# Nanobody substitutions at a surface of ribosomal protein uL24

The target was large ribosomal subunit protein uL24 from Hahella chejuensis: MNKIRKGDEVVVIAGRDKGKRGKVNRVQKDGKLVVSGVNMVKRHTKPNPMLGTAGGIVEKEAPIQASNVAIFNSATDKPDRIGFKILEDGKKVRIFKSTNELVDN

The starting binder was a 119-residue nanobody (VHH): QGQLVESGGGLVQPGGSLRLSCADAGSYFSLRLMAWYRQAPGKERELVARIFSNGNADYADFVKGRFTISRDNAKSTLYLQMNSLKPEDTAMYYCARRKSPRPGIGYYWGQGTRVTVSA

A model of the two together, with the target as the first chain:
Amino acid sequence: MNKIRKGDEVVVIAGRDKGKRGKVNRVQKDGKLVVSGVNMVKRHTKPNPMLGTAGGIVEKEAPIQASNVAIFNSATDKPDRIGFKILEDGKKVRIFKSTNELVDN
Amino acid sequence: QGQLVESGGGLVQPGGSLRLSCADAGSYFSLRLMAWYRQAPGKERELVARIFSNGNADYADFVKGRFTISRDNAKSTLYLQMNSLKPEDTAMYYCARRKSPRPGIGYYWGQGTRVTVSA
């Protein structure tokens, strides 16, 4: 089950980008994450005379495994874990485990 | 924002005490980081104290044990007990609720309550 959602601030905890932070731009159906500024890859684009584009090298974020990131708690400046709390009205909300703060606004 | 309302400010002599209150009409008070800030004339707004939803609190160095932040989750109310007040503590005191744990999002602010410590 994916605890990380679009818009979350995460930090990379494993792999070549370890230590980088970024906002989750997309959560794919397979559970992989596209994180701003993380797992940058280069793609060669062909010229397209119809569009007037010359082609070249474009950098894009490639998806990464969710297990390679942790949610970032900016109040503590540390990686954290996501927990859930069921409120008295039955609603289930995400919390930071270290501070019990609400993750969502 | 109209969701945070401070009270309890006033005029007090040096060495005196005041208790500030902040009523939060917003949702999920018990799960939010809350803080007190202050702004003296001609100075920038500065953190006084903050309290996490787990009850842990941090204080600015200038507090030096004189102030105590607390919260009453049943009443959705934040408190600042201020003891041993000094003229330097004269400022507008603001209640703050963090908008989001995400970096750069900021706080919701109340309109403030004035504290004056007369020499």
């Amino acid at each position: 089950m994916n605890k990380i959602r679009k818009g979350d601030e995460v930090v990379v905890i494993a792999g070549r980008d370890k230590g980088k932070r970024g906002k989750v731009n997309r959560v794919q159906k397979d559970g992989k994450l596209v994180v701003s500024g993380v797992n940058m890859v280069k793609r060669h684009t062909k010229p397209n005379p119809m569009l007037g584009t010359a082609g070249g090298i474009v950098e894009k974020e490639a998806p990464i495994q969710a297990s390679n990131v942790a949610i970032f708690n900016s109040a503590t400046d540390k990686p954290d874990r996501i927990g859930f709390k069921i409120l008295e009205d039955g609603k289930k909300v995400r919390i930071f485990k270290s501070t019990n703060e609400l993750v969502d606004n | 924002q109209g969701q945070l309302v401070e009270s309890g400010g006033g005029l007090v002599q040096p060495g005196g005490s005041l208790r500030l209150s902040c009523a939060d009409a917003g949702s999920y008070f018990s799960l939010r980081l809350m803080a007190w800030y202050r702004q003296a004339p001609g100075k920038e707004r500065e953190l006084v104290a903050r309290i996490f939803s787990n009850g842990n609190a941090d204080y600015a160095d200038f507090v030096k044990g004189r102030f105590t932040i607390s919260r009453d989750n049943a009443k959705s109310t934040l408190y600042l007990q201020m003891n041993s007040l000094k003229p330097e503590d004269t400022a507008m005191y603001y209640c703050a609720r963090r908008k989001s744990p995400r970096p750069g999002i900021g706080y919701y602010w109340g309109q403030g309550t004035r504290v004056t410590v007369s020499a």

The site combined strands and loops, mostly near the target's C-terminus. The nanobody's CDR1 lay against target L87 and L102, CDR2 met target A75 and the S98–E101 loop, and CDR3 reached across target S74 and F96 to G7 and D8. Numbering is sequential along each chain and follows no antibody scheme.

None of these binders was made or assayed; all structures and binding effects are predictions. Each round began from the running best, initially the starting binder, and its substitutions were kept only where stated.

## Round 1: L31V, R32E and S53R

The binder with L31V, R32E and S53R was predicted to underperform the running best by a wide margin. Binder L31 had packed against target L102, binder R32 had hydrogen-bonded to target N105, and binder S53 to the target's T99–E101 backbone. The variant could not be placed reliably. Arginine may have been too large so near that backbone, although the other changes could also have contributed.

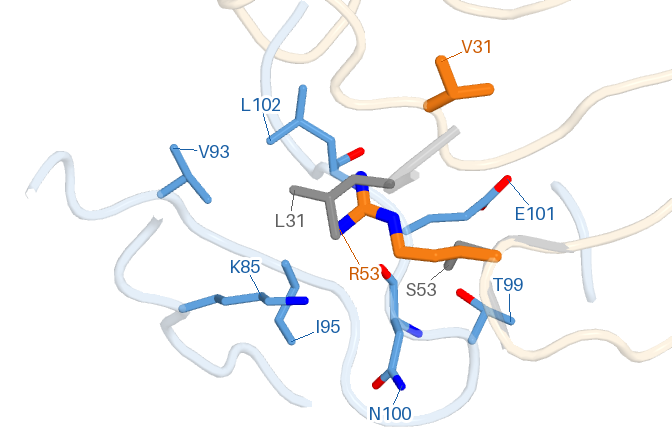
L31V and S53R overlaid on the earlier pose, with old side chains gray, new ones orange, and target residues, including I95 and T99–L102, blue. Only one of the repeated predictions is pictured each time, with dashes for its possible hydrogen bonds; the description keeps to bonds found in a majority of the models.

## Round 2: L31G, L33F and P101T

Per the model, binding after L31G, L33F and P101T moved downward from the running best. Binder L31 and P101 had made nonpolar contacts, with target L102 and with target F96 and V103 respectively, while binder L33 only grazed target E101. No trustworthy pose emerged, but glycine has no side chain to replace leucine's packing, which was one plausible cost.

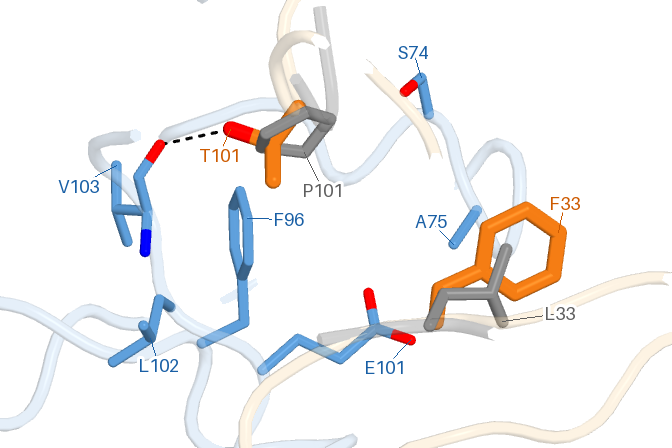
P101T and L33F beside target S74, F96, E101 and V103.

## Round 3: F52L, R102G and P103S

The model said F52L, R102G and P103S weakened the interface. Binder F52 had rested on target A75 and T99, binder R102 had formed a salt bridge with target D8, and binder P103 had touched target E9 and S74. The new arrangement was uncertain. A glycine next to a lost proline could have loosened CDR3, and leucine may have covered less surface than the ring.

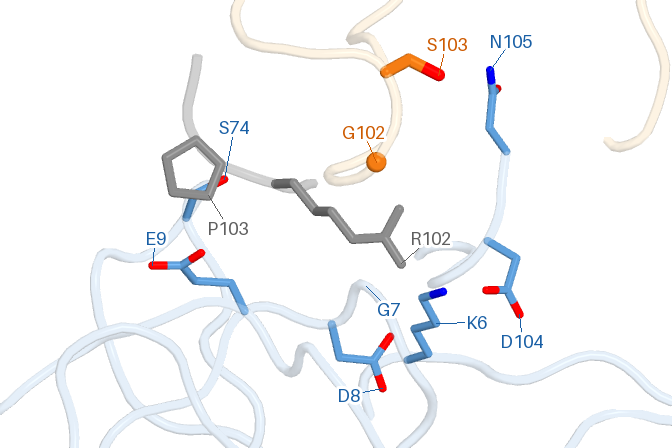
R102G and P103S overlaid on the earlier pose, near target G7, D8, E9 and S74.

## Round 4: N54D and P101E

With N54D and P101E, the binder was expected to bind less well than the running best. Binder N54 had hydrogen-bonded to the backbone of target S98, and binder P101 had sat against target F96 and V103. Without a dependable pose, the explanation is inference: aspartate lacks asparagine's side-chain donor, and glutamate brings charge to a nonpolar patch.

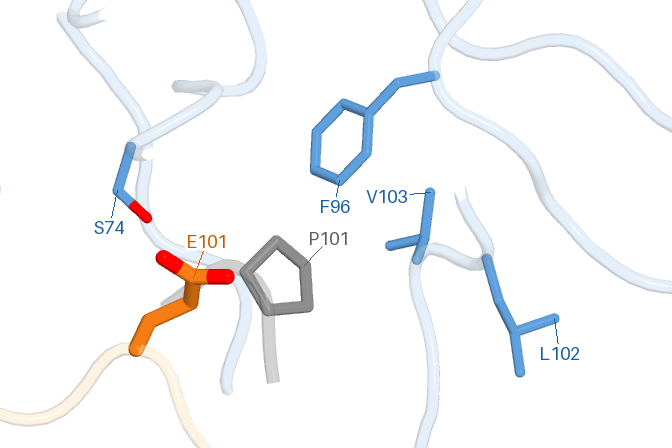
P101E overlaid on the earlier pose, with target S74, F96 and V103.

## Round 5: Y28E, F52H and R102G

Computed binding after Y28E, F52H and R102G moved neither up nor down appreciably. Binder E28 kept contact with target L102 but not L87, and binder G102 gave up the salt bridge to target D8. Binder H52 preserved the packing on target A75 and T99 and hydrogen-bonded to target E101, which lost its salt bridge to binder R98. Either gains offset losses, or the lost contacts mattered little.

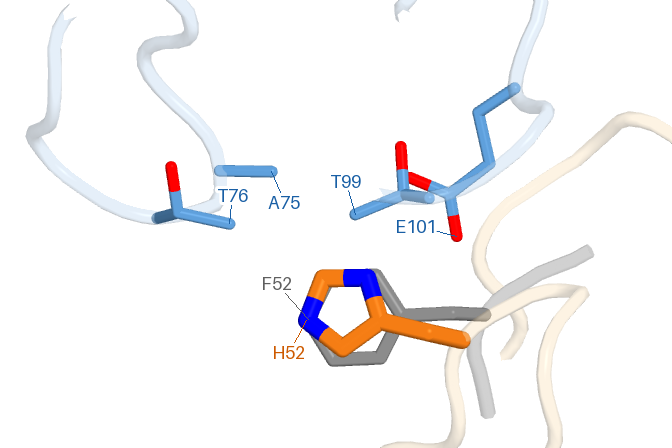
F52H among target A75, T76, T99 and E101.

## Round 6: R32N, L33Q and N54T

In the model, R32N, L33Q and N54T greatly weakened the interface. The hydrogen bonds from binder R32 to target N105 and from binder N54 to the target S98 backbone were at stake, and the variant found no convincing pose. Shortening position 32 and branching position 54 may have spoiled their geometry, while glutamine made position 33 polar.

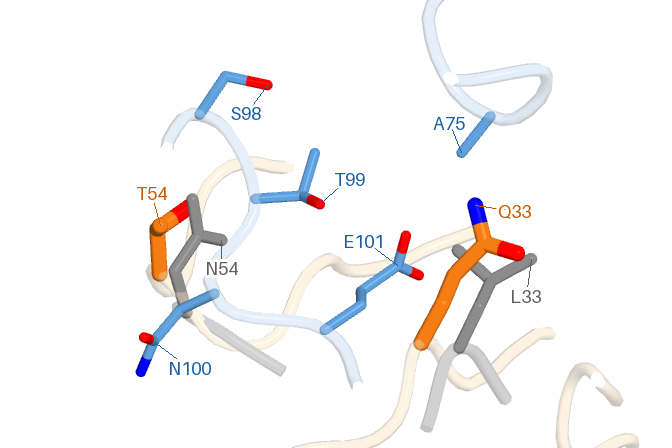
N54T and L33Q with target A75 and S98–E101.

## Round 7: R50K, S53A and P101S

The binder with R50K, S53A and P101S was predicted to outbind the running best by a large margin, and all three substitutions were carried forward.

Binder A53 gave up serine's hydroxyl but packed against target N100 and E101, bonding to the latter through its own backbone. Binder S101 stayed on target F96 and gained a hydrogen bond to target E101 and a backbone-to-backbone bond with target S74. Serine offers a hydroxyl and a backbone NH, both absent from proline, which may explain that fit. Binder K50 lost arginine's bond to the target A75 backbone.

Elsewhere, binder Y28 gained a hydrogen bond to target K91, and target E101 traded its salt bridge with binder R98 for packing against binder F52. No single substitution could be given the credit.

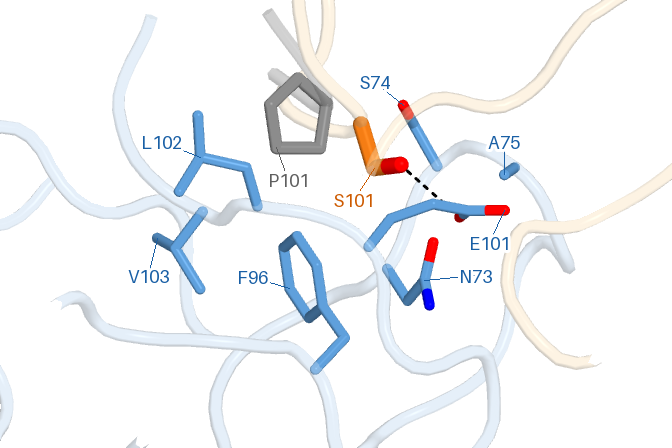
P101S beside target S74, F96, E101 and V103.

## Round 8: L33Y, A53K and S101I

Per the model, binding after L33Y, A53K and S101I moved sharply downward. The pose shifted: binder Y33 met target S74 and A75 in place of E101, and binder I101 lost serine's hydrogen bonds and lay against target E9. Binder K53 put positive charge near target K85, and binder N54 let go of the target S98 backbone. Added bulk and repulsion probably disturbed the fit together.

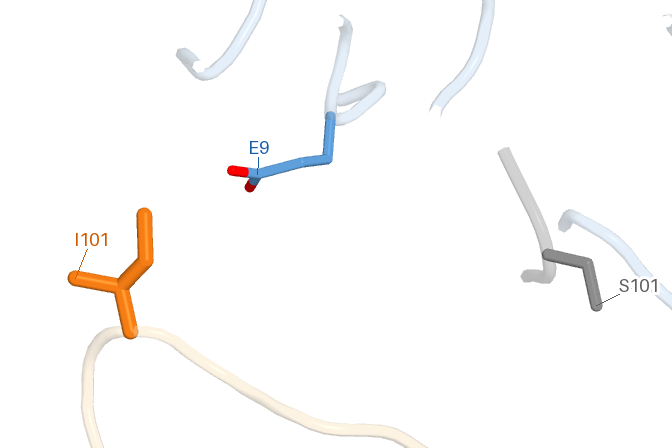
S101I and target E9, with the old binder overlaid on the new pose.

## Round 9: Y28L, K50R and R102G

The model said Y28L, K50R and R102G left the interface about as strong as before. Binder L28 still packed against target L87 and L102, without tyrosine's bond to target K91. Binder R50 regained the target A75 backbone, while binder G102 lost the salt bridges to target D8 and D104. As in round 5, the arginine at 102 looked dispensable, though compensation was possible.

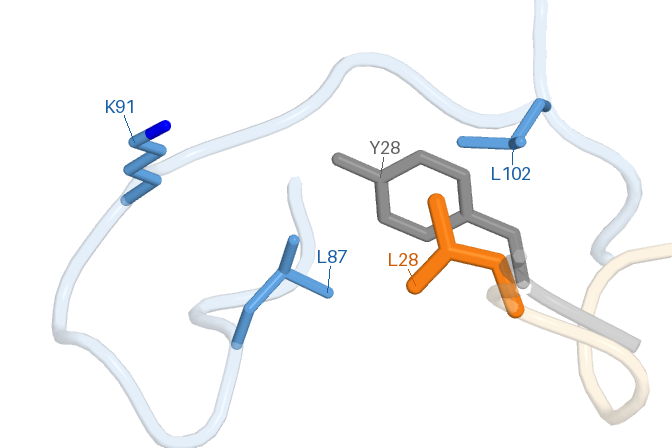
Y28L with target L87, K91 and L102.

## Round 10: R32E, S100M and S101I

The binder carrying R32E, S100M and S101I fell short of the running best in predicted binding. Binder E32 lost the hydrogen bond to target N105, and binder M100 exchanged a bond to the target V103 backbone for packing on target F96. Binder I101 made no lasting contact where serine had engaged target S74, F96 and E101. The new nonpolar contact apparently did not repay these losses.

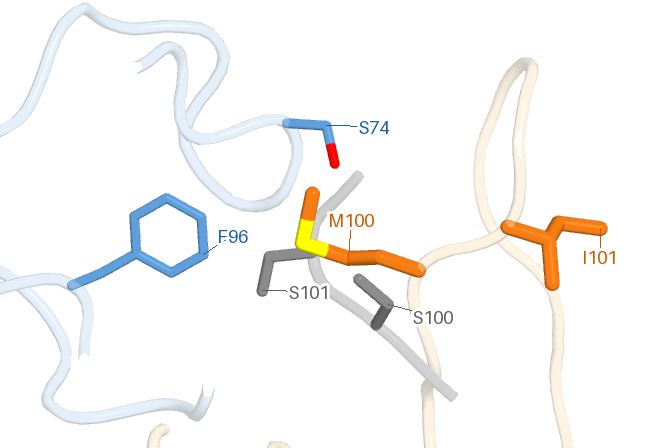
S101I and S100M near target S74 and F96, with the old binder overlaid on the new pose.

## Round 11: A53N and K99Y

Modelled binding after A53N and K99Y dropped far below the running best. Binder A53 had fitted against target N100 and E101, whereas binder K99 only brushed target N105. The variant had no reliable placement. Crowding at 53 seemed a reasonable explanation, but the tyrosine could also have altered CDR3.

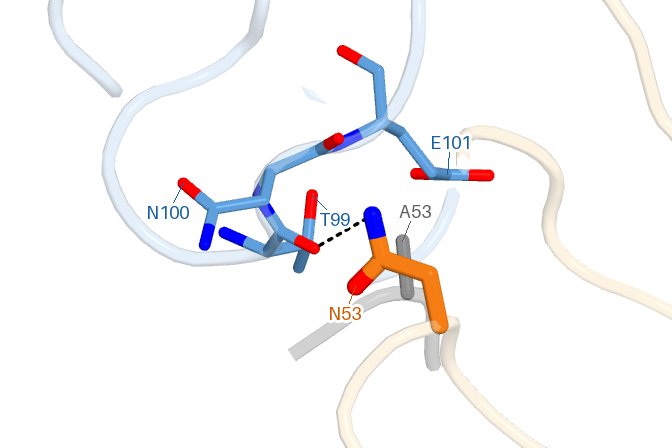
A53N beside target T99, N100 and E101.

## Round 12: L33H and A53T

According to the model, L33H and A53T severely weakened the interface. Binder L33 and A53 had both packed against target E101, and replacing them left the pose unresolved. A polar ring and a beta-branched side chain may have fitted poorly around that glutamate.

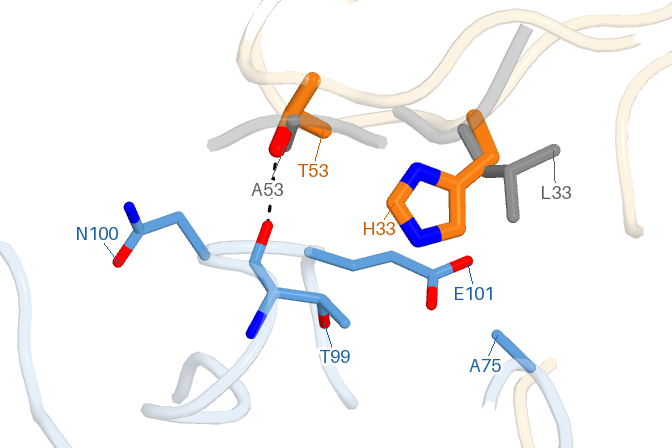
A53T and L33H with target A75 and T99–E101.

## Round 13: L31Y and N54D

The binder with L31Y and N54D was predicted to underperform the running best. Binder Y31 kept the backbone pairing with target L102 but packed on target L87 instead of K85 and I95. Binder D54 held target T99 yet lost the bond to the target S98 backbone, consistent with removal of the amide donor. Binder F52 and A53 also lost interactions with target E101, and a new bond from binder R32's neighbouring loop, K50 to target A75, evidently did not compensate.

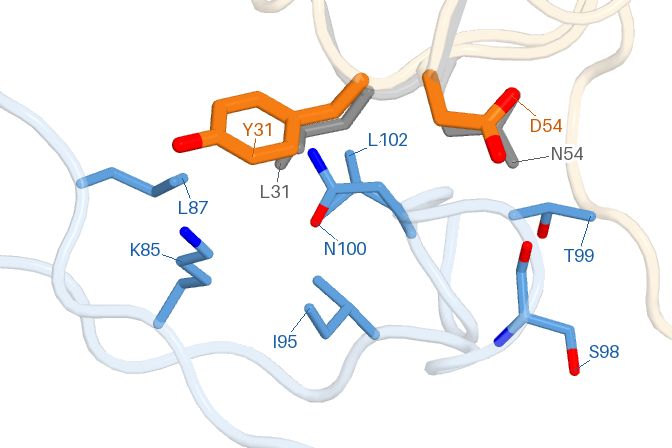
L31Y and N54D with target K85, L87, I95, S98, T99 and L102.

## Round 14: R32G, L33R and N54D

Per the model, binding after R32G, L33R and N54D moved steeply downward. The original side chains had engaged target N105, E101 and the S98 backbone, respectively. Arginine at 33 might in principle pair with target E101, but no credible pose supported that, and the contacts could not show which change cost most.

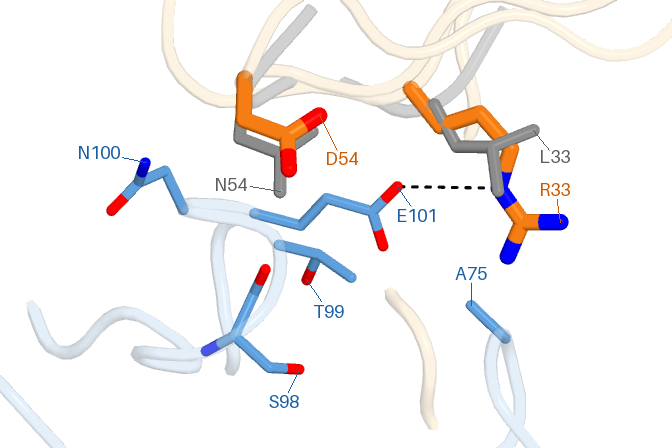
N54D and L33R near target A75 and S98–E101.

## Round 15: L33F and A53R

The model said L33F and A53R weakened the interface substantially. Both enlarged binder side chains that had lain against target E101, and the complex could not be modelled with confidence. Crowding was a likely cause, perhaps compounded by positive charge near target K85, as with the lysine in round 8.

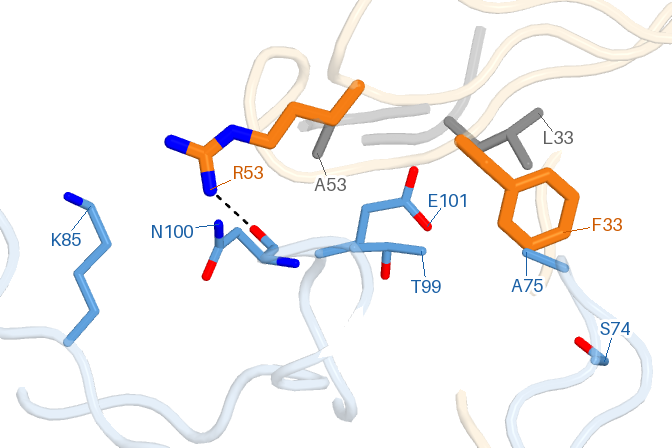
A53R and L33F among target A75, K85, N100 and E101.

## Round 16: Y28F and L33D

With Y28F and L33D, the binder was expected to trail the running best by a long way. Its position on the target was uncertain. Phenylalanine lacked the hydroxyl that had bonded to target K91, but round 9 had tolerated losing that bond. Suspicion therefore fell more on binder D33, which put an acid where leucine had touched the acidic target E101.

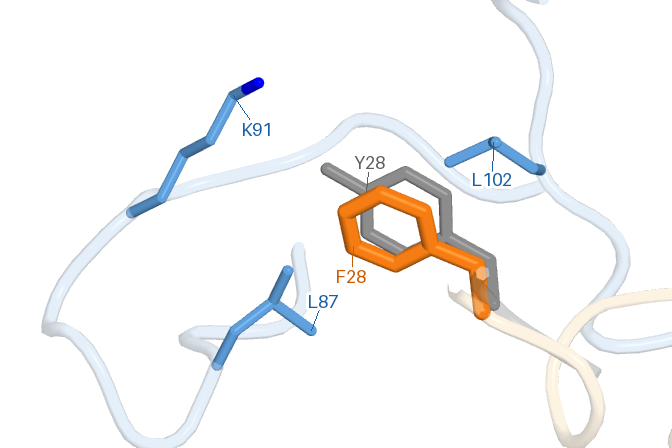
Y28F overlaid on the earlier pose, with target L87, K91 and L102.

## Round 17: L33F and A53H

Computed binding after L33F and A53H moved far downward from the running best. Rings replaced the binder leucine and alanine that had packed against target E101, and no well-defined pose resulted. Because histidine is mostly neutral, the result suggested that bulk at these positions could do harm without added charge.

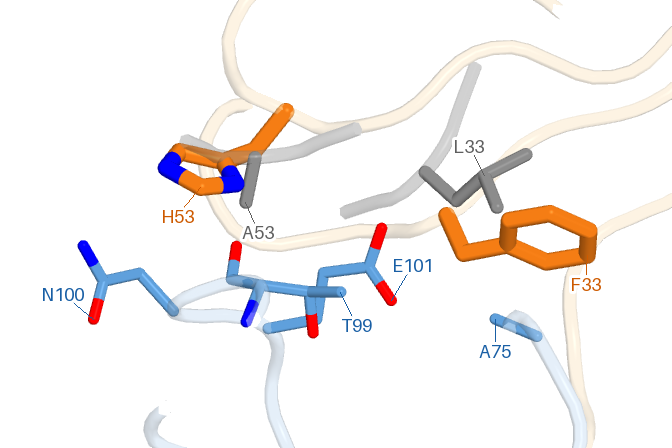
A53H and L33F beside target A75 and T99–E101.

## Round 18: K50R and P103S

The model said K50R and P103S strengthened the interface, and this variant became the running best. Binder R50 hydrogen-bonded to the backbone of target A75, which lysine had scarcely reached. Binder S103 left proline's contacts with target E9 and S74 and bonded to target N105 through both backbone and side chain.

Binder S100 also gained a bond to target N105, and binder R102 to the target K6 backbone, although binder F52 lost its packing on target A75 and binder S101 lost a bond to target S74. Removing proline may have let CDR3 settle against the target's C-terminus, but neither substitution was tried alone.

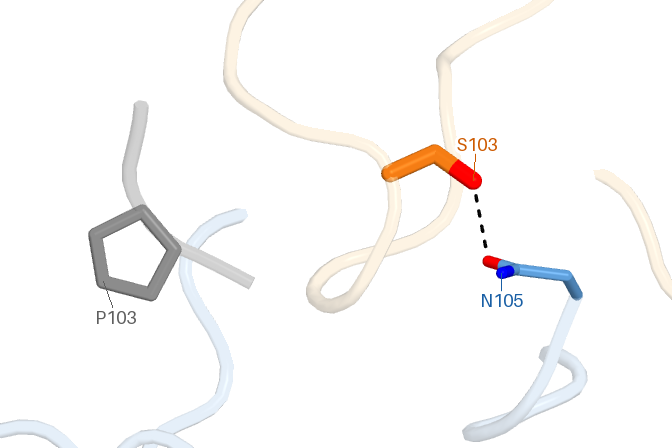
P103S and target N105, with the old binder overlaid on the new pose.

## Round 19: L31V, R50P and S103D

The binder with L31V, R50P and S103D was predicted to underperform the running best. The shorter binder V31 kept target L102 but no longer reached target I95. Binder P50 and D103 made no stable target contacts, giving up the bonds to target A75 and N105, and binder S100 and R102 lost their bonds to target N105 and K6. The cost may have been spread over all three loops.

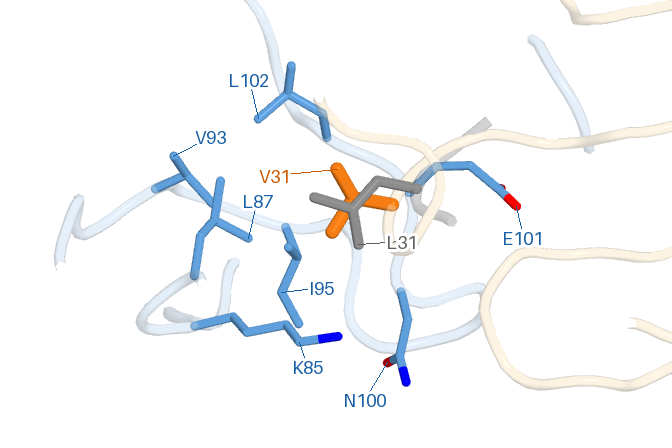
L31V among target K85, L87, I95 and L102.

## The resulting design: S53A, P101S and P103S

The best design overall came from round 18: QGQLVESGGGLVQPGGSLRLSCADAGSYFSLRLMAWYRQAPGKERELVARIFANGNADYADFVKGRFTISRDNAKSTLYLQMNSLKPEDTAMYYCARRKSSRSGIGYYWGQGTRVTVSA

With position 50 back to arginine, it differed from the start by S53A, P101S and P103S. Its predicted binding was far better than the start's, although confidence in the modelled interface was only moderate.

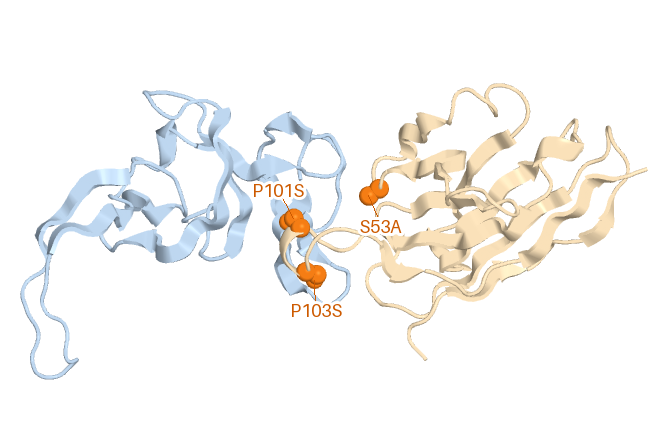
The whole final complex, with the target pale blue, the binder pale orange, and the side chains changed by S53A, P101S and P103S as orange spheres.

## What this target wants from a binder

The predictions favored a close fit along target S98–L102, where much of the recognition involved backbone. That meant leucine at binder 31 to reach target I95 and L102, leucine at binder 33 and a small alanine at 53 against target E101, a ring at binder 52 over target T99, and asparagine at binder 54 to bond to the target S98 backbone.

Around that core, they favored binder R50 reaching target A75, binder R98 bonding to target S74, and serines in CDR3, with binder S101 against target F96 and binder S100 and S103 bonding to target N105. Binder positions 28 and 102 appeared more forgiving, despite the salt bridges of R102.

The predictions argued against anything larger than serine at binder 53, against isoleucine at 101, and against replacing binder L31, R32, L33 or N54 with any of the residues tried. Because substitutions always came in groups, these preferences are inferences, but the recurring pattern was to keep bulk and added charge away from the binder residues facing the target's S98–E101 loop.